Designing a nanobody against ribosomal protein bS18

The target is the bacterial small ribosomal subunit protein bS18: MAFRNSRNQGKKKRGTKRIRRRKLCPFTSDPQLAEALNYKNPKLLRRFISERGRIIPRRISGVNTSYQRKLSREIKRARVLALVPFTTVKY

The starting nanobody, numbered sequentially rather than by an antibody scheme: QVQLQESGGGLVQPGGSLRLSCAASGSVSNVFYQGWYRQDPGKGRELVALIFRGDYPAYAGSVKGRFTISRDNAKNTVYLEMSSLKPEDTAVYYCNAAYYGYDDSAKSFWGQGTQVTVSS

In silico complex, binder last:
Amino acid sequence: MAFRNSRNQGKKKRGTKRIRRRKLCPFTSDPQLAEALNYKNPKLLRRFISERGRIIPRRISGVNTSYQRKLSREIKRARVLALVPFTTVKY
Amino acid sequence: QVQLQESGGGLVQPGGSLRLSCAASGSVSNVFYQGWYRQDPGKGRELVALIFRGDYPAYAGSVKGRFTISRDNAKNTVYLEMSSLKPEDTAVYYCNAAYYGYDDSAKSFWGQGTQVTVSS
């Protein structure tokens, strides 16, 4: 069984398994979903926003780092344009 | 706590069909998504299909057009209708659900997995 080492951390870690990349990210898996990821599509963006208006963390959504950054940016743009909420206020 | 119960896996011939079910129980209000991932032996887990709140689906390219995800809100159950099955669809299929608790924390749960084997 061949072992794959990570970059810098793998200098002497011959027996440590490489980080197995899981294809968990919906945007990597579905290109049409990825194309819809923009501030003009609040229907999609709202799927990644909690009831209180918080952006779901990527450990839960499976979204990879690059798409999480894009998701966050597009949600912030949509918030400025009043297309999605900042928070759900209940008093 | 959300608990997930998977069913419907089995052995099927190429070109055949199966229907996977994933019933969610417990505190299932505010479900963000439910869906299916699969894993071949020795490989990483990959997305098959998800259905988001408001019945918004996503599919991996390899299954688009062959698999259909749907949700029965009354039963809190998500289905994966699999047709035109191929040997490369052989895998353990895991149900996954993410939801928001009362404390607005996002949580994710996995089922135990169900084996799907496509072989002549």

All structures here are computed models, and the binding outcomes drawn from them are predictions, not measurements.

1. The first mutant is Ala106Gly, in CDR3. The starting nanobody has no reliable placement on the target, so Ala106 has no assignable contacts. Introduced into the parent sequence, the edit produces a predicted loss in binding and is dropped. The mutant's placement is also uncertain, leaving no contacts to explain the loss.

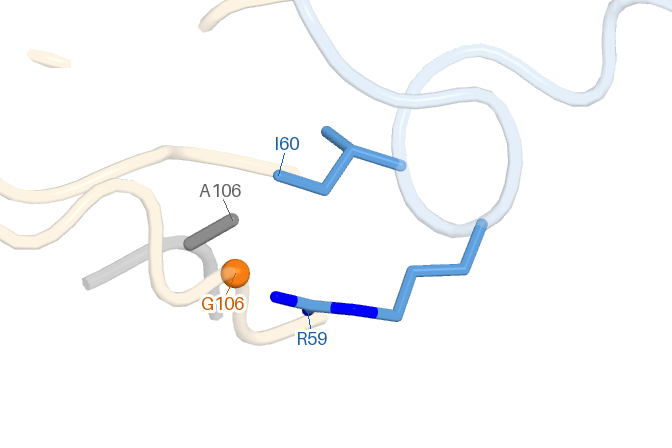
Ala106Gly near target Arg59 and Ile60, with the old binder laid onto the new pose; the old side chain is gray, the new one orange and target residues blue. These views use one predicted model apiece and draw its polar contacts as dashes; the text follows the consensus of the predictions, so the two can differ.

2. Arg53Tyr replaces a CDR2 arginine, with no known partner, by an aromatic ring. Predicted binding suffers, and the arginine stays. The complex is still too poorly defined to say why.

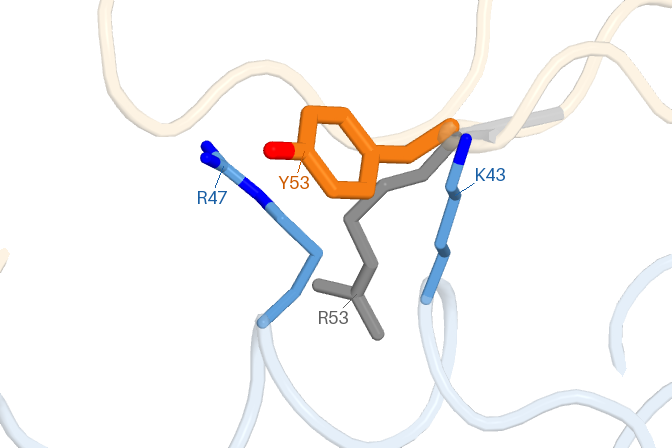
Arg53Tyr near target Lys43 and Arg47, with the old binder laid onto the new pose.

3. Ser108Ile makes a small polar CDR3 residue, also without defined contacts, branched and hydrophobic. The target is expected to be bound worse than by the parent sequence, which is kept. Again, no dependable binding mode emerges.

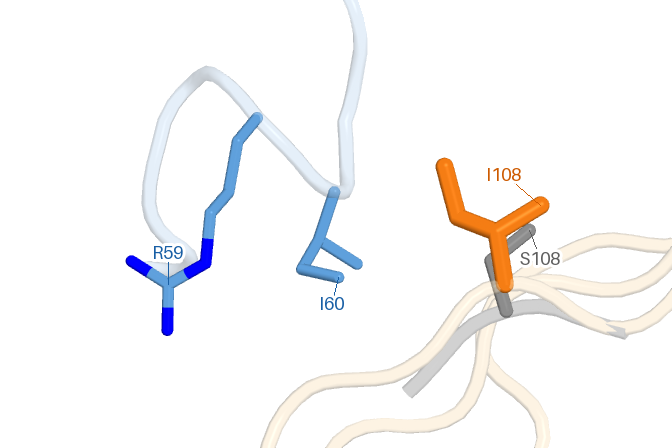
Ser108Ile near target Arg59 and Ile60, with the old binder laid onto the new pose.

4. Leu50Ile shifts the branch point of a CDR2 side chain whose partners cannot yet be assigned. The modelled interface is likely poorer, so leucine remains. With neither version convincingly docked, the cause is unclear.

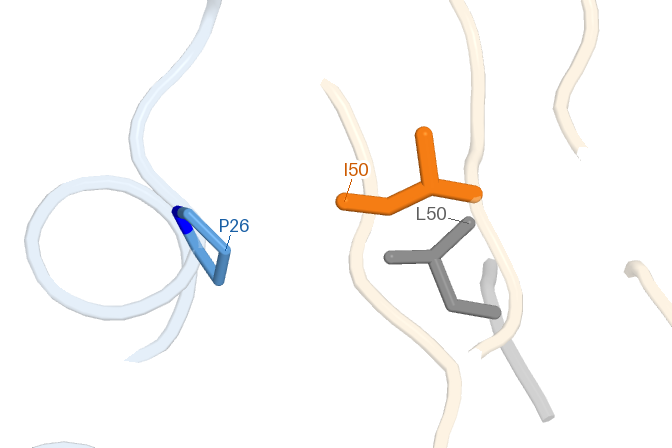
Leu50Ile beside target Pro26.

5. Gly54Asp/Ala98Arg puts an acid in CDR2 and a base in CDR3, replacing small residues with no established contacts. The complex is predicted to be far more stable, and this mutant becomes the parent sequence. The nanobody now has a defined pose: Asp54 packs against target Arg47 in a salt bridge, and Arg98 hydrogen-bonds to the backbone of target Ile60. An acid suits this very basic target, and arginine is long enough to reach main-chain carbonyls. Both may anchor the pose, but their contributions cannot be separated here.

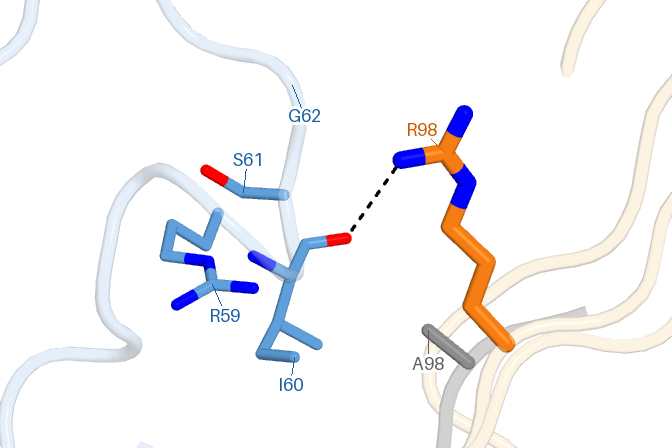
Ala98Arg beside target Arg59, Ile60, Ser61 and Gly62.

6. Arg53Tyr returns in the new background, where Arg53 hydrogen-bonds to the backbone of target Arg46 and Ile49. After the edit, predicted affinity is about the same, and the parent sequence stands. Tyrosine keeps the bond to Arg46, loses the one to Ile49 and rests against target Arg47, plausibly an even trade in this pose.

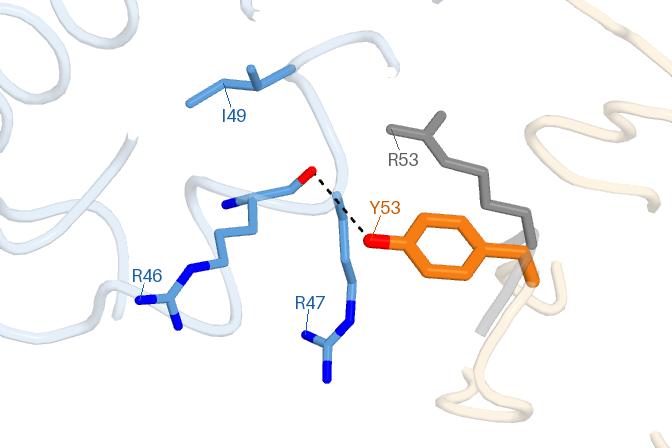
Arg53Tyr beside target Arg46, Arg47 and Ile49.

7. Tyr102Ser removes a CDR3 ring that lies against target Glu51, Arg52 and Lys90. This produces no net change in predicted binding and is not adopted. The packing goes, but the backbone of Ser102 hydrogen-bonds to Arg52. Either that compensates or the ring contributes little.

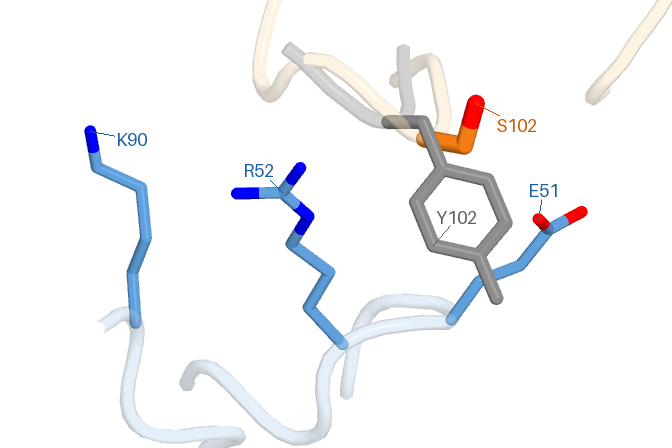
Tyr102Ser beside target Glu51, Arg52 and Lys90.

8. Ala58Ser adds a hydroxyl to a CDR2 residue that sits against target Asp30. Predicted binding improves, and Ser58 joins the parent sequence. The serine hydrogen-bonds to Asp30, and the gain probably comes from giving that carboxylate a donor in place of a bare methyl group.

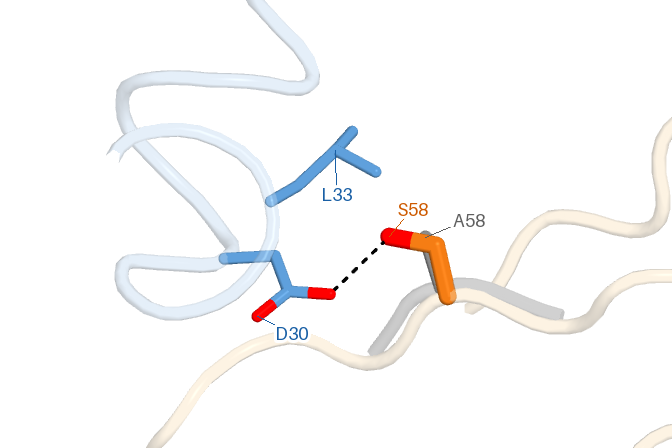
Ala58Ser beside target Asp30 and Leu33.

9. Ser58Thr/Asp104Gly alters that partner of target Asp30 and removes a CDR3 acid that forms salt bridges with target Arg52 and Arg54. The target is expected to be bound about as well as before, so neither edit is kept. Thr58 preserves the hydrogen bond, while Gly104 makes no lasting contact. In CDR1, Phe32 leaves target Phe48, Ile60 and Ser61 for Ser50, and Tyr33 gains contact with target Ile56 and a hydrogen bond to the Arg47 backbone. The salt bridges may be worth little, or these other changes may offset their loss.

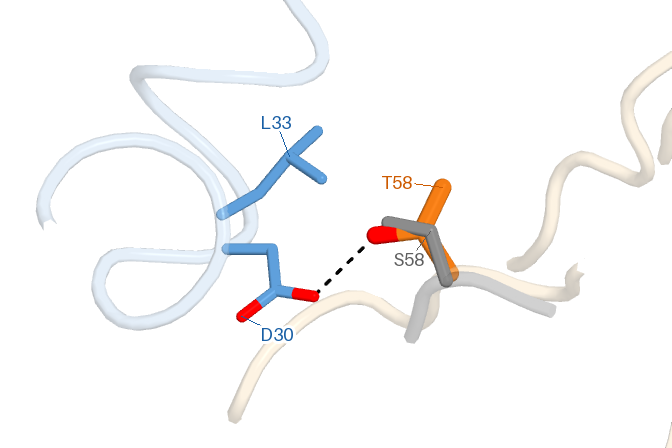
Ser58Thr beside target Asp30 and Leu33.

10. Phe32Trp enlarges the CDR1 ring that contacts target Phe48, Ile56, Ile60 and Ser61. The modelled interface is likely better, and Trp32 is carried forward. The indole lies against target Ile49, Ser50 and Ile56. Its neighbour Tyr33 gives up a hydrogen bond to the target's Ser61 backbone, makes one to the Arg47 backbone and packs against Phe48 and Ile56. The two rings together seem to cover this largely hydrophobic patch better.

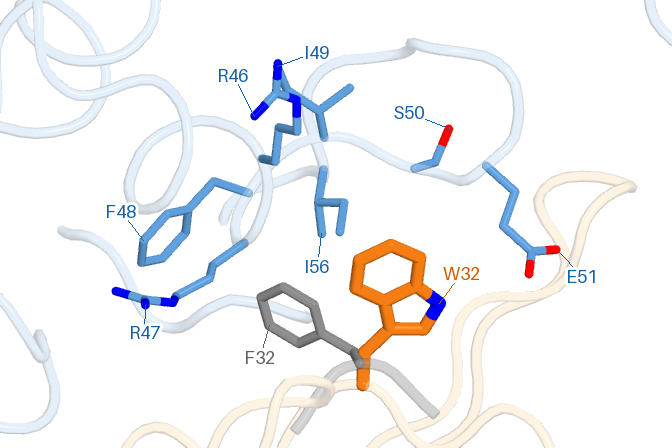
Phe32Trp beside target residues Arg46 to Glu51 and Ile56.

11. Tyr59Asp/Tyr99Asp turns two tyrosines into acids. In CDR2, Tyr59 hydrogen-bonds through its backbone to target Asp30; in CDR3, Tyr99 only grazes target Ile60. The complex is predicted to be far less stable, and both edits are discarded. The defined pose is lost. Asp59 might repel Asp30, and Asp99 might sit badly near the nonpolar Ile60, but neither can be singled out.

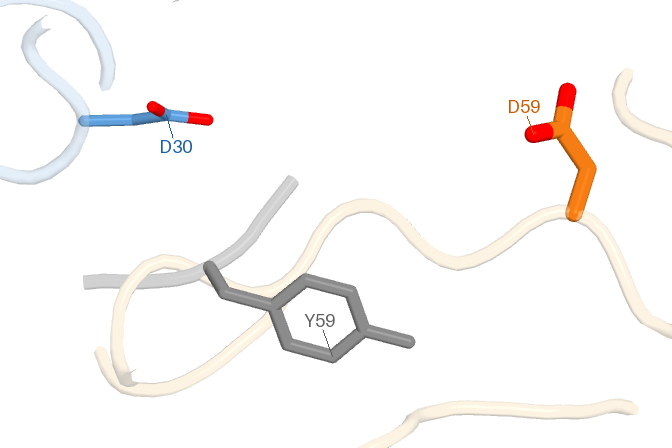
Tyr59Asp near target Asp30, with the mutant laid onto the parent's pose.

12. Tyr59Asn/Arg98Phe puts a neutral amide at the same contact with target Asp30 and replaces Arg98, which now packs against target Ile60 and hydrogen-bonds to the backbone of Ile60 and Ser61. Predicted affinity is much lower, so the parent sequence stays. Asn59 merely brushes target Ser29 and Asp30, and Phe98 keeps the packing without the hydrogen bonds. The binder's Lys64 also loses its salt bridge to Asp30, and Tyr33 leaves target Ile56 and Ile60. New contacts from Trp32 to target Glu51 and the Arg47 backbone apparently cannot compensate.

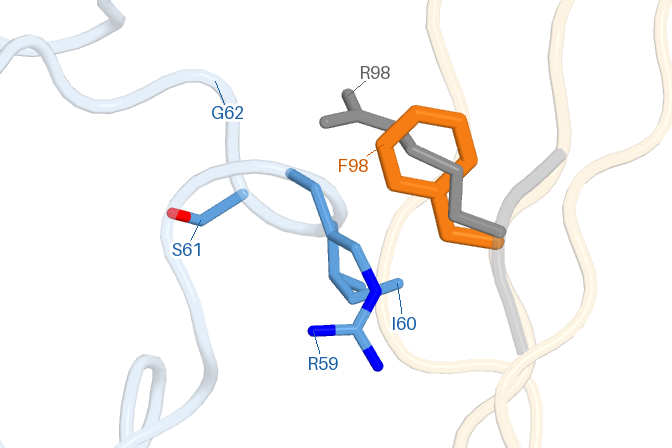
Arg98Phe beside target Arg59, Ile60, Ser61 and Gly62.

13. Arg98Phe alone replaces the side chain that holds the backbone of target Ile60 and Ser61. It produces a large predicted loss in binding and is rejected. No reliable pose remains, so this edit could account for the previous mutant's loss by itself. Phenylalanine has no hydrogen-bond donors in its side chain, which suggests that the position needs more than bulk.

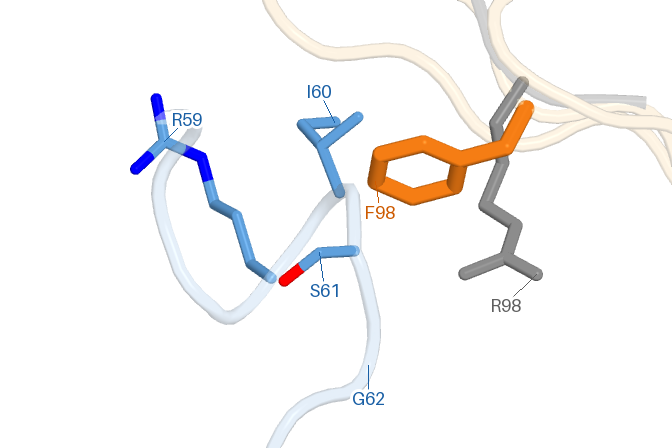
Arg98Phe near target Arg59, Ile60, Ser61 and Gly62, with the mutant laid onto the parent's pose.

14. Leu50Arg introduces a charge where leucine now packs against target Pro26. Predicted binding suffers badly, and Leu50 is retained. The nanobody no longer docks convincingly, probably because a long, charged side chain fits poorly at this nonpolar contact. The earlier isoleucine result hints that shape matters too, though it came without a defined pose.

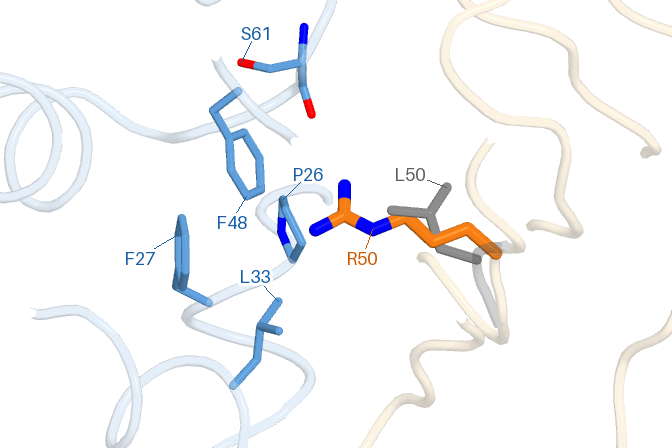
Leu50Arg near target Pro26, Phe27, Leu33, Phe48 and Ser61, with the mutant laid onto the parent's pose.

15. Arg53Asn/Arg98Glu replaces two arginines: Arg53, which in this parent forms a salt bridge with target Glu51, and Arg98, bonded to the backbone of target Ile60 and Ser61. The target is expected to be bound far worse, and the pair is dropped. The pose again becomes uncertain. Glutamate cannot donate hydrogen bonds to carbonyls, consistent with the phenylalanine result, but Asn53 may share the blame.

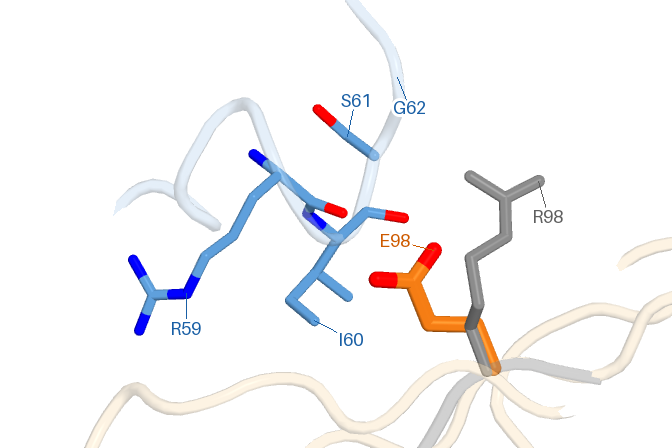
Arg98Glu near target Arg59, Ile60, Ser61 and Gly62, with the mutant laid onto the parent's pose.

16. Tyr59Val puts a small branched side chain on the residue whose backbone bonds to target Asp30. The modelled interface is likely about equal, and the parent sequence is unchanged. Val59 only skims Asp30, and the binder's Asp103 loses a backbone hydrogen bond to target Lys90, while its Ala60 gains contact with target Ser29. The ring at 59 appears dispensable.

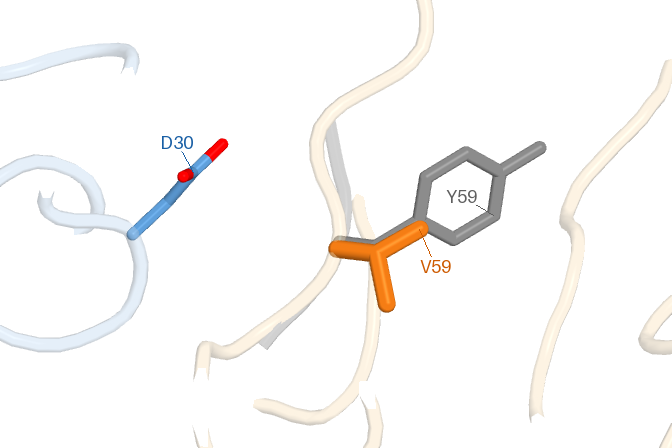
Tyr59Val beside target Asp30.

17. Tyr59Gln places a longer, polar side chain at that same backbone contact with target Asp30. The complex is predicted to be about equally stable, and tyrosine stays. Gln59 lightly touches target Ser29 and Asp30, and the binder's Ala60 again meets Ser29. Neutral residues of quite different character seem acceptable here.

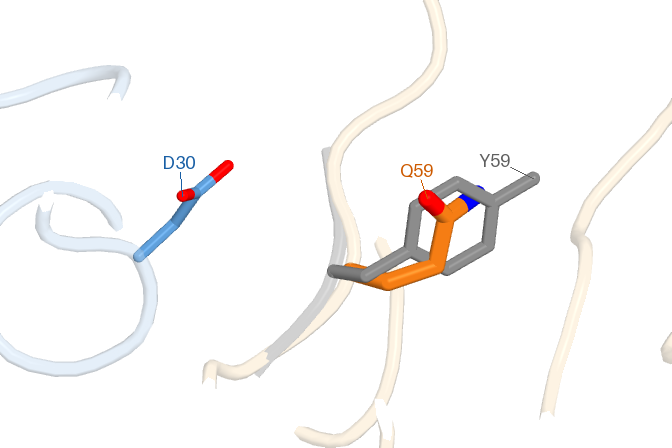
Tyr59Gln beside target Asp30.

18. Asn30Thr changes a CDR1 residue in only glancing contact with target Glu51. Predicted affinity is about the same, and the edit is not taken up. Thr30 has no persistent partner, as would suit a position at the rim of the interface.

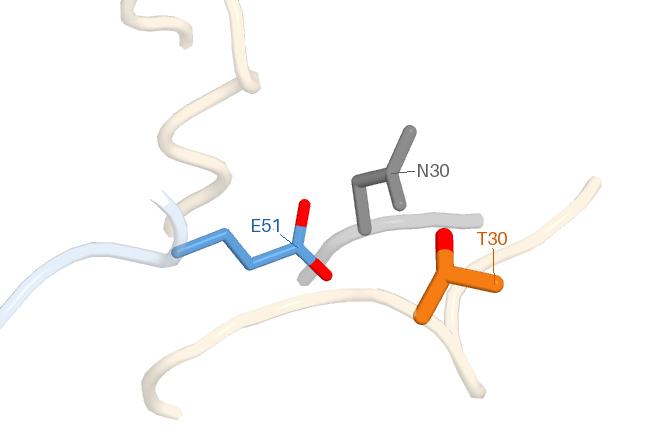
Asn30Thr near target Glu51.

19. Trp32Tyr shrinks the CDR1 ring lying against target Ile49, Ser50 and Ile56. It produces no net change in predicted binding, and tryptophan remains. Tyrosine keeps the Ser50 and Ile56 contacts and hydrogen-bonds to the backbone of target Glu51, which may make up for losing Ile49.

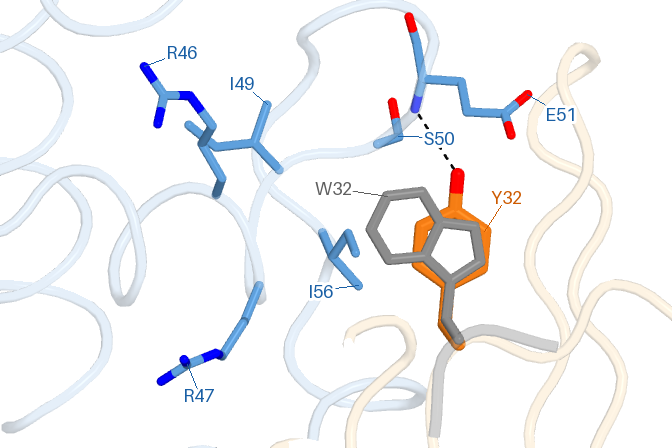
Trp32Tyr beside target Arg46, Arg47, Ile49, Ser50, Glu51 and Ile56.

The best design is the mutant from trial 10, carrying Phe32Trp/Gly54Asp/Ala58Ser/Ala98Arg. It has a well-defined modelled interface and is predicted to bind far better than the starting nanobody.

Its sequence: QVQLQESGGGLVQPGGSLRLSCAASGSVSNVWYQGWYRQDPGKGRELVALIFRDDYPSYAGSVKGRFTISRDNAKNTVYLEMSSLKPEDTAVYYCNARYYGYDDSAKSFWGQGTQVTVSS

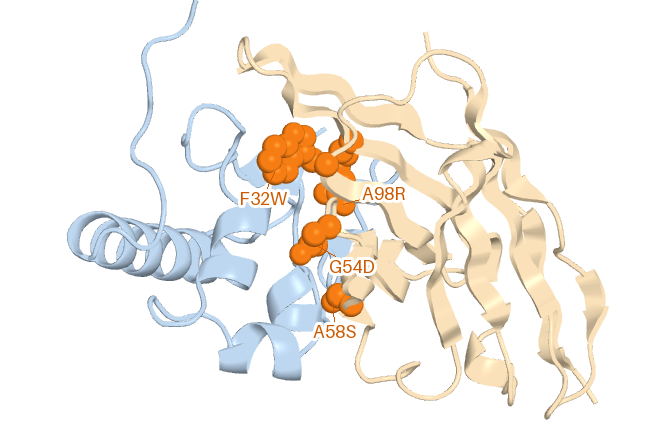
The whole final complex, with the target pale blue, the binder pale orange and side chains that differ from the start as orange spheres.

For this target, the predictions most clearly favor arginine at binder position 98, hydrogen-bonding to the backbone of target Ile60 and Ser61. They favor a hydroxyl at 58 for target Asp30, and tryptophan or tyrosine at 32, working with Tyr33 over the target surface around Phe48, Ser50 and Ile56. Leucine is preferred at 50, against target Pro26. An acid at 54 pairs well with target Arg47, although it was never tested alone. Untested framework residues extend the modelled interface: Tyr37 and Leu47 pack against target Leu24, and Lys64 pairs with target Asp30.

Binder positions 30, 59 and 102 tolerate the neutral replacements tried singly, and 53 accepts tyrosine once the pose is established. The predictions argue against replacing Arg98 with a side chain that cannot donate hydrogen bonds, putting arginine at 50, or making 59 and 99 acidic together. Even on so basic a target, added negative charge seems to need a specific partner.